The target is a bacterial NTF2 fold domain-containing protein.

Target sequence: MNLSHREPSLFSKTAWAVVFALLFSSVAIAEHSYTPPQGFVPDERTAISVAEAILTPIYGSNKIRSERPFKAMLKGDVWVVSGSLPRGWGGGVAVIELRKDDGRVLRVSHGK

Starting nanobody, numbered sequentially along the chain: EVQLVESGGGLVQAGGSLRLSCVASGITIRGSILAWYRQPPGNERDWVATILGRNTYYADSVKGRFTVSRDNAKNTLYLQMNSLEPEDTATYYCWDFRNRIWGQGTLVTVSS

Predicted structure:
């Protein structure tokens, strides 16, 4: 008389566990690999700002300022950000390559 | 409205450690490009570190001593500062590259 309700809940528990696991799986997918819809470096202005921040401590603020304006060109999924050659100078300029989607620095150089 | 609020600054002896916090509101840390800058007394604001997705970048002067990280659940950016030197004395600021917003700063004083 006391055991008539034990068995139906097992089938229900299994169905709920599957639904619960699917919901958690969906939520967990984005936690550690989130990328904004337009990438971390979505536009030219952002690319230039990040580039100057990284280049300035490497080459010095006076040198990077002297190579302004910086220009960014999107080649595939890579921002190529380069300085301008000062008038009358034979040297190179700073160049940095940033991946649009995740902002990884692929290359840094200052041509001579 | 986007806001960044720094905390955790204070007086510490050379060789010591501090952890700074930057609590964000109006944006989600996980999808943001954020940086730490510092302004030594009487000087311009210098770049310290940037976090961009899973990538971190550091000024040479702090590499190996400072670590930038985030806690997505608390919407908070951290700067762990170890092996502090008197030259690390500055007001530390959080910066959001997309919204171009500064925090109000937190003062770190490293005594010799």
């Amino acid at each position: 008389m006391n055991l008539s309700h034990r068995e139906p809940s097992l089938f229900s528990k299994t169905a709920w566990a599957v639904v619960f696991a699917l919901l958690f799986s969906s939520v967990a997918i984005a936690e550690h690999s989130y990328t904004p819809p337009q990438g971390f470096v979505p536009d030219e202005r952002t690319a230039i700002s990040v580039a100057e921040a990284i280049l300035t401590p490497i080459y010095g603020s006076n040198k990077i300022r002297s190579e302004r304006p910086f220009k960014a060109m999107l080649k595939g999924d890579v921002w190529v950000v380069s300085g301008s050659l000062p008038r009358g100078w034979g040297g190179g300029v700073a160049v940095i390559e940033l991946r649009k989607d995740d902002g990884r620095v692929l290359r840094v150089s200052h041509g001579k | 409205e986007v806001q960044l609020v720094e905390s955790g600054g204070g007086l510490v002896q050379a060789g010591g450690s501090l952890r700074l916090s930057c609590v964000a509101s109006g944006i989600t840390i996980r999808g943001s490009i954020l940086a730490w800058y510092r302004q030594p007394p009487g000087n311009e604001r210098d770049w310290v570190a940037t976090i961009l997705g899973r990538n971190t970048y550091y000024a040479d002067s702090v590499k190996g001593r400072f670590t930038v990280s985030r806690d997505n659940a608390k919407n908070t950016l951290y700067l762990q500062m170890n092996s502090l030197e008197p030259e690390d004395t500055a007001t530390y600021y959080c910066w959001d590259f997309r919204n171009r917003i500064w925090g109000q700063g937190t003062l770190v004083t490293v005594s010799s």

All structures and binding effects here are computed, and none has been tested by experiment.

What does the replacement A59→K in the binder's CDR2 do?

Prediction: The variant ranks lower than the starting design. Alanine only grazes the target's P57, and with lysine there is no reliable binding arrangement. A long, charged side chain may be hard to accommodate beside that proline.

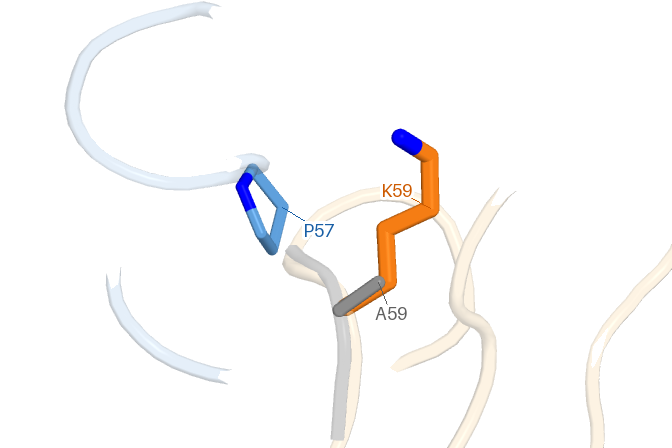
A59→K overlaid on the earlier pose near P57, with the old side chain gray, the new one orange and target residues blue. In every panel, a dashed line is a polar contact in that particular model; some don't hold up in repeat predictions, and the text doesn't count them.

How does the starting design respond to G31→K + Y57→F + F97→L?

Prediction: The modelled interface deteriorates. Originally, G31 skims the target's Y34, P36 and F40, Y57 hydrogen-bonds to the target backbone at G103 and V105, and F97 rests on its helical S49, V50 and A53. Phenylalanine lacks the hydroxyl of Y57, but the variant has no dependable pose, and no single replacement can be blamed.

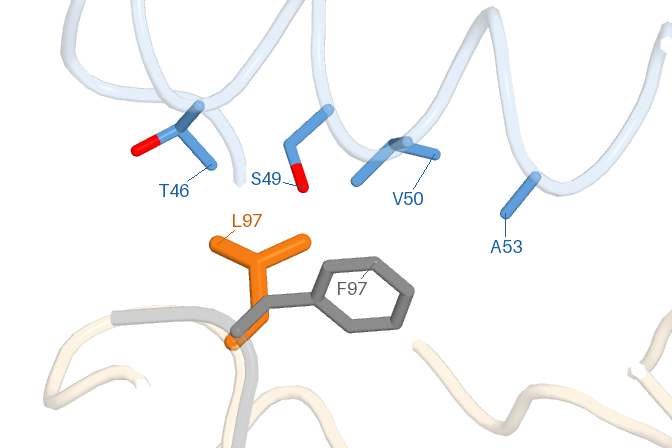
F97→L overlaid on the earlier pose, with target T46, S49, V50 and A53.

What about G31→P alone, in CDR1?

Prediction: This is computed to be unfavorable. Glycine's faint contacts with the target's Y34, P36 and F40 give way to an uncertain placement of the binder. Proline restricts the backbone and may distort the loop.

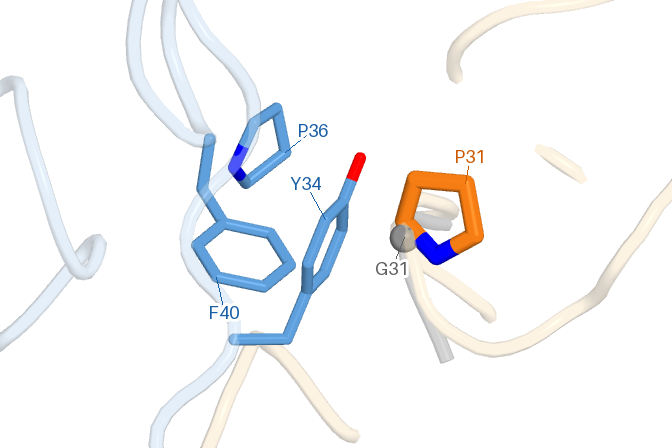
G31→P overlaid on the earlier pose, beside target Y34, P36 and F40.

What happens with I33→F + Y57→K + F97→W, one replacement in each CDR?

Prediction: The modelled interaction gets weaker, with no convincing pose. In the starting design, I33 nestles against the target's F40, V41 and V50, Y57 covers its I54 and V105, and F97 lies on its helix. Larger rings could crowd this largely nonpolar surface and lysine could suit it poorly, but the effects cannot be separated.

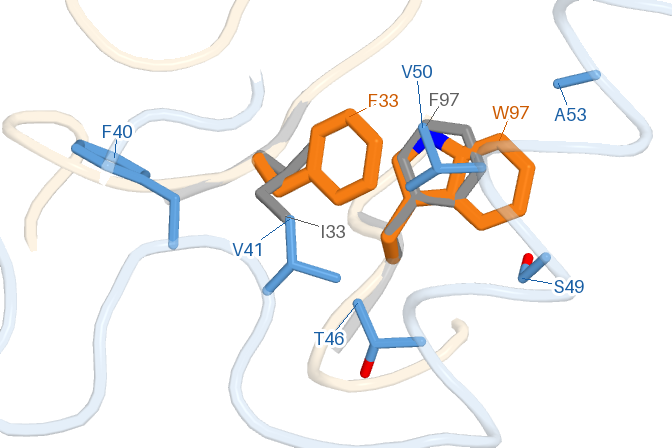
I33→F and F97→W overlaid on the earlier pose, with target F40, V41, S49, V50 and A53.

How does L52→R in CDR2 fare?

Prediction: It ranks lower. Leucine touches the target's F40, D102 and G103. Arginine could in principle pair with D102, yet no trustworthy complex emerges, suggesting that a compact nonpolar side chain fits better here.

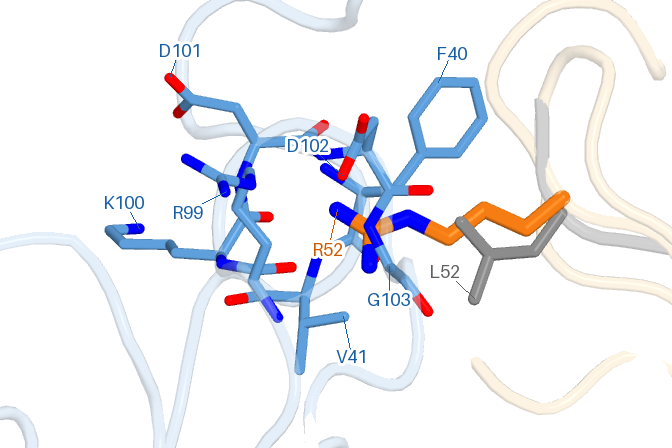
L52→R overlaid on the earlier pose, near target F40, D102 and G103.

What does F97→L in CDR3 do by itself?

Prediction: The modelled interface deteriorates. Phenylalanine spans the target's S49, V50 and A53, while the leucine variant cannot be placed with confidence. Both are hydrophobic, so the ring's size or flat shape probably matters.

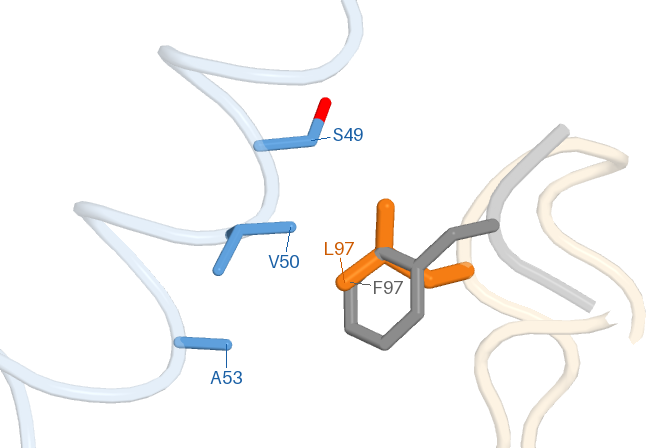
F97→L beside target S49, V50 and A53.

Next, what is the effect of L52→N + R98→M + R100→W?

Prediction: The combination is computed to be unfavorable, and its binding mode is unresolved. It removes a potential repulsion between the binder's R100 and the target's R45. It also replaces L52, which leans on the target's F40, and R98, which hydrogen-bonds to the target backbone at G39 and F40. Those changes may outweigh any electrostatic relief.

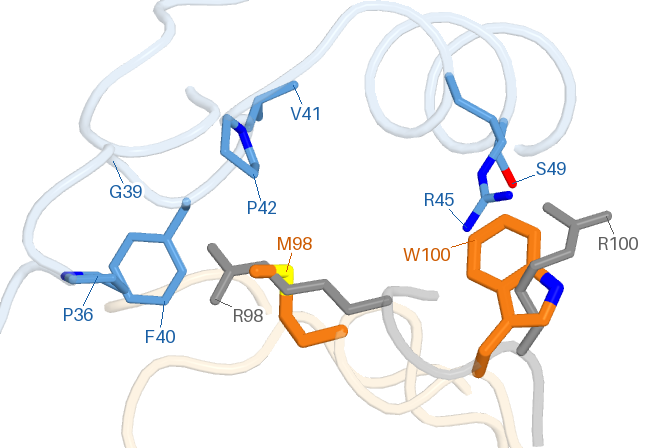
R98→M and R100→W overlaid on the earlier pose, with target G39, F40, P42 and R45.

How does the binder take F97→V?

Prediction: This variant ranks lower, without a well-defined pose. Valine is short and branched, and probably cannot cover the target's S49, V50 and A53 as the ring does.

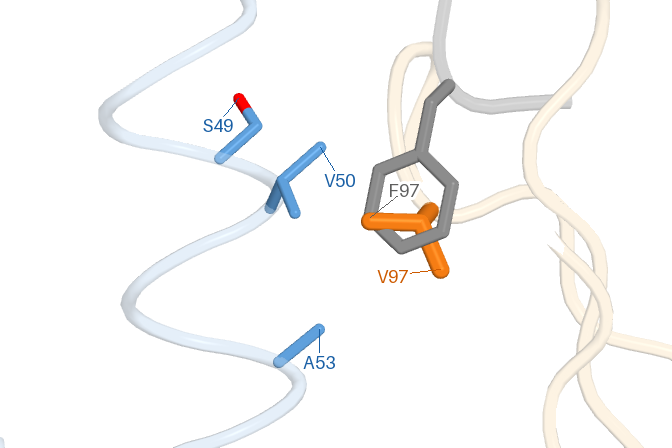
F97→V beside target S49, V50 and A53.

What follows from N55→D in CDR2?

Prediction: The modelled interaction gets weaker, and the docking becomes uncertain. Asparagine hydrogen-bonds to the backbone of the target's D102 and touches its R104. Aspartate has a similar shape, but its negative charge may be unwelcome so near D102.

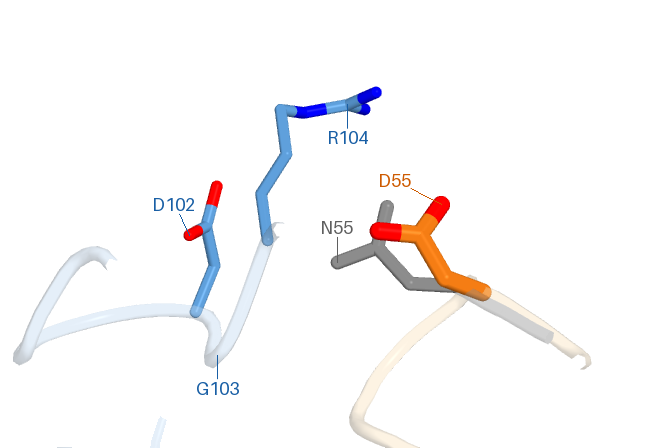
N55→D with target D102, G103 and R104.

And what about G31→M + G53→S + N55→F?

Prediction: The modelled interface improves greatly, and this becomes the best design so far. M31 settles against the target's Y34, which glycine only brushed. S53 contacts the target's F40 and D102, and F55 trades asparagine's hydrogen bond for packing against D102 and R104.

Elsewhere, the binder's R54 gains a salt bridge to the target's D102, while R98 loses its hydrogen bond to the target's G39 and its packing with F40. Fuller surface coverage and the new charge pair plausibly explain the gain, though the credit belongs to the three replacements together.

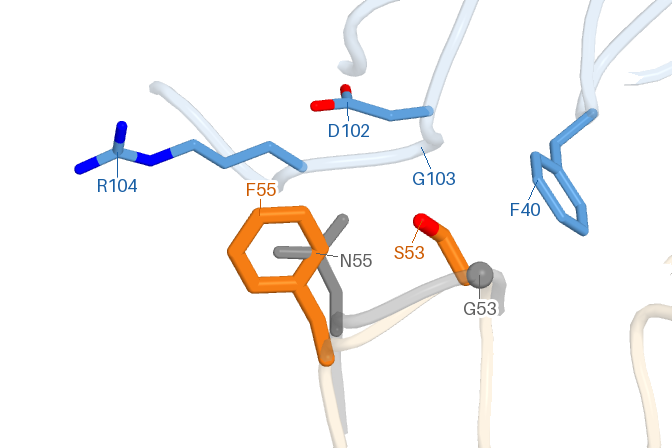
G53→S and N55→F with target F40, D102, G103 and R104.

With those three carried forward, what does Y57→V do?

Prediction: It ranks far lower than the best design so far, and no credible pose remains. Tyrosine both lies against the target's I54 and V105 and hydrogen-bonds to its backbone at G103 and V105. Valine has neither the reach nor the hydroxyl, which likely accounts for the drop.

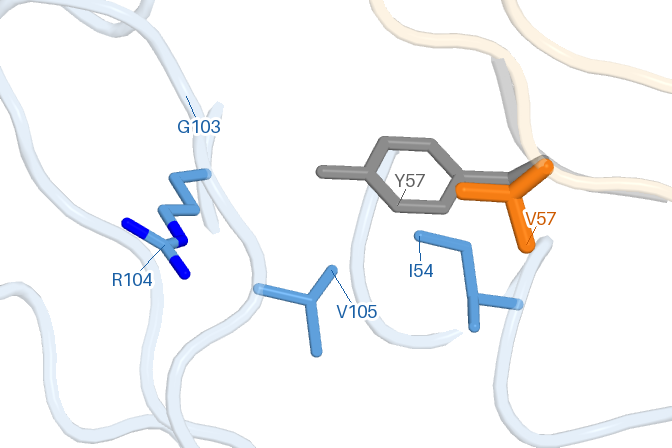
Y57→V overlaid on the earlier pose, with target I54, G103, R104 and V105.

How does F97→K play out on the same background?

Prediction: This is computed to be strongly unfavorable, leaving the binder's position in doubt. Lysine brings a charge to where the ring covered the target's S49, V50 and A53, a patch with no acidic partner for it.

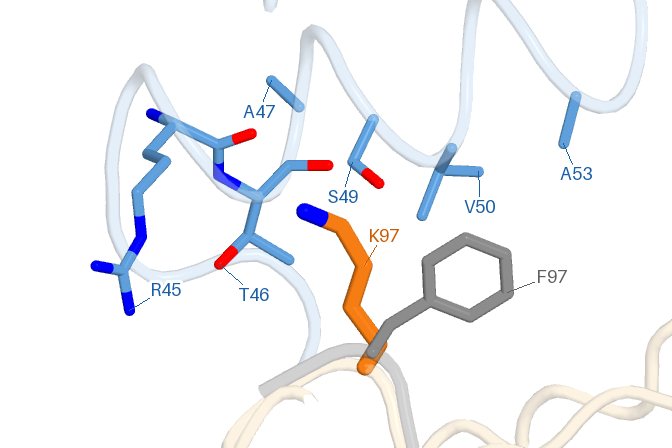
F97→K overlaid on the earlier pose, with target R45, S49, V50 and A53.

What comes of L52→I + F97→Y + R98→Q?

Prediction: The modelled interaction gets much weaker. I52 keeps leucine's contacts with the target's F40 and G103, and Y97 keeps its S49 and V50 but loses A53. Q98 hydrogen-bonds to the target's F40 backbone, whereas arginine rested on P42. The binder's I33 picks up the target's V41, but the salt bridge from R54 to the target's D102 disappears. The lost contacts may explain the decline, though no one replacement is singled out.

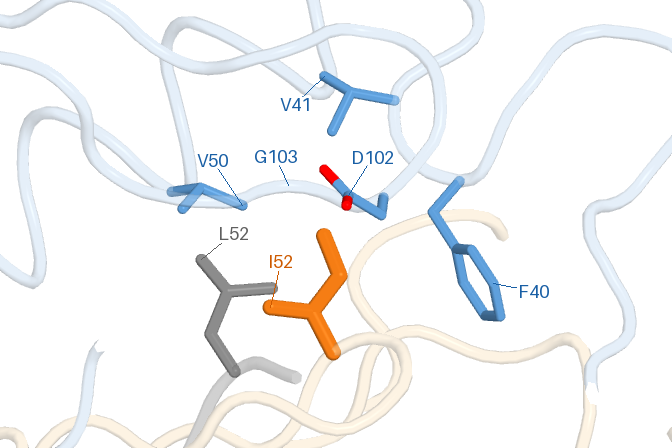
L52→I with target F40, V41, V50, D102 and G103.

What does R98→Y in CDR3 do?

Prediction: The design ranks higher and takes over as the best design so far. In place of arginine's contact with the target's P42, tyrosine hydrogen-bonds to the backbone of its F40 and sits against its T46. The binder's I33 loses contact with that F40. Since Q98 also bonded to this backbone, within a lower-ranking combination, the bond alone does not guarantee a gain, and the ring's packing may contribute.

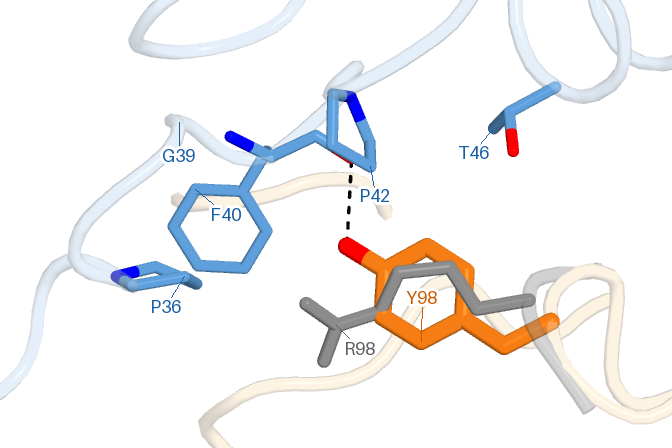
R98→Y with target G39, F40, P42 and T46.

With Y98 kept, what is the effect of R30→T + S32→T + L52→F?

Prediction: The modelled interface deteriorates sharply, with no reliable pose to inspect. Beforehand, R30 lies along the target's Y34, S32 just reaches its F40, and L52 meets its F40 and G103. Shortening residue 30 may cost contact and enlarging the others may cause crowding, but the cause remains open.

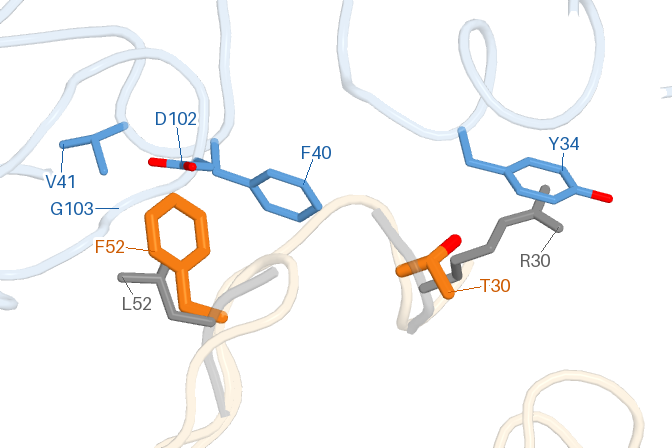
R30→T and L52→F overlaid on the earlier pose, with target Y34, F40, D102 and G103.

How does F97→L behave in the design carrying Y98?

Prediction: It ranks far lower. Leucine keeps the target's S49 and V50 and reaches T46, but loses A53. Nearby, the binder's I33 shifts from the target's V50 to F40, L52 gains V50, and Y98 loses T46. The ring seems to hold neighboring side chains in place as well as covering the helix.

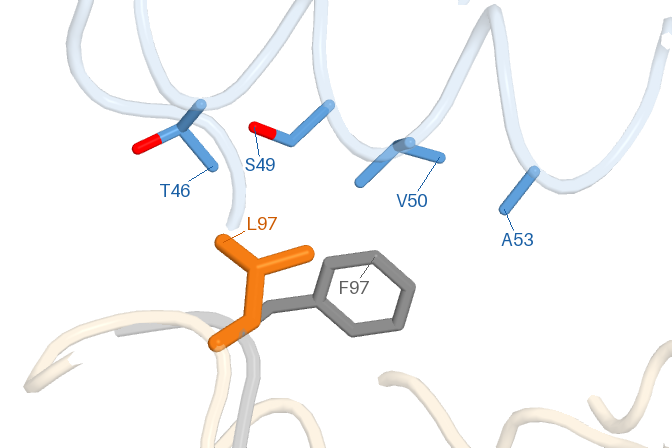
F97→L with target T46, S49, V50 and A53.

The best design overall carries G31→M + G53→S + N55→F + R98→Y. It ranks far higher than the start, with a moderately confident predicted interface.

Final sequence: EVQLVESGGGLVQAGGSLRLSCVASGITIRMSILAWYRQPPGNERDWVATILSRFTYYADSVKGRFTVSRDNAKNTLYLQMNSLEPEDTATYYCWDFYNRIWGQGTLVTVSS

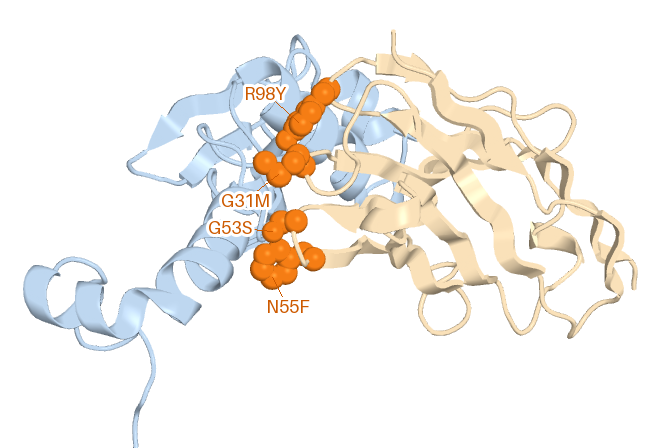
The final complex, with the target pale blue, the binder pale orange and side chains that differ from the start as orange spheres.

The predictions favor a binder that covers the target's helix from S49 to P57 with nonpolar side chains: phenylalanine at 97, supported by I33, framework W47 and a small A59. Tyrosines at 57 and 98 combine packing with hydrogen bonds to the target backbone, at G103 and V105 and at F40 respectively.

Around the target's F40 and its D102 to R104 loop, the models favor keeping L52 and adding S53 and F55, with R54 pairing with D102. These additions are supported only as a set with M31, which joins R30 against the target's Y34. Framework E44 supplies another salt bridge, to the target's R65.

The single replacements to avoid, by these predictions, are leucine, valine or lysine at 97, valine at 57, arginine at 52, aspartate at 55, lysine at 59 and proline at 31. Like charges remain close, with the binder's R100 near the target's R45 and its R54 near the target's R99 and R104, but no step tests removing either alone.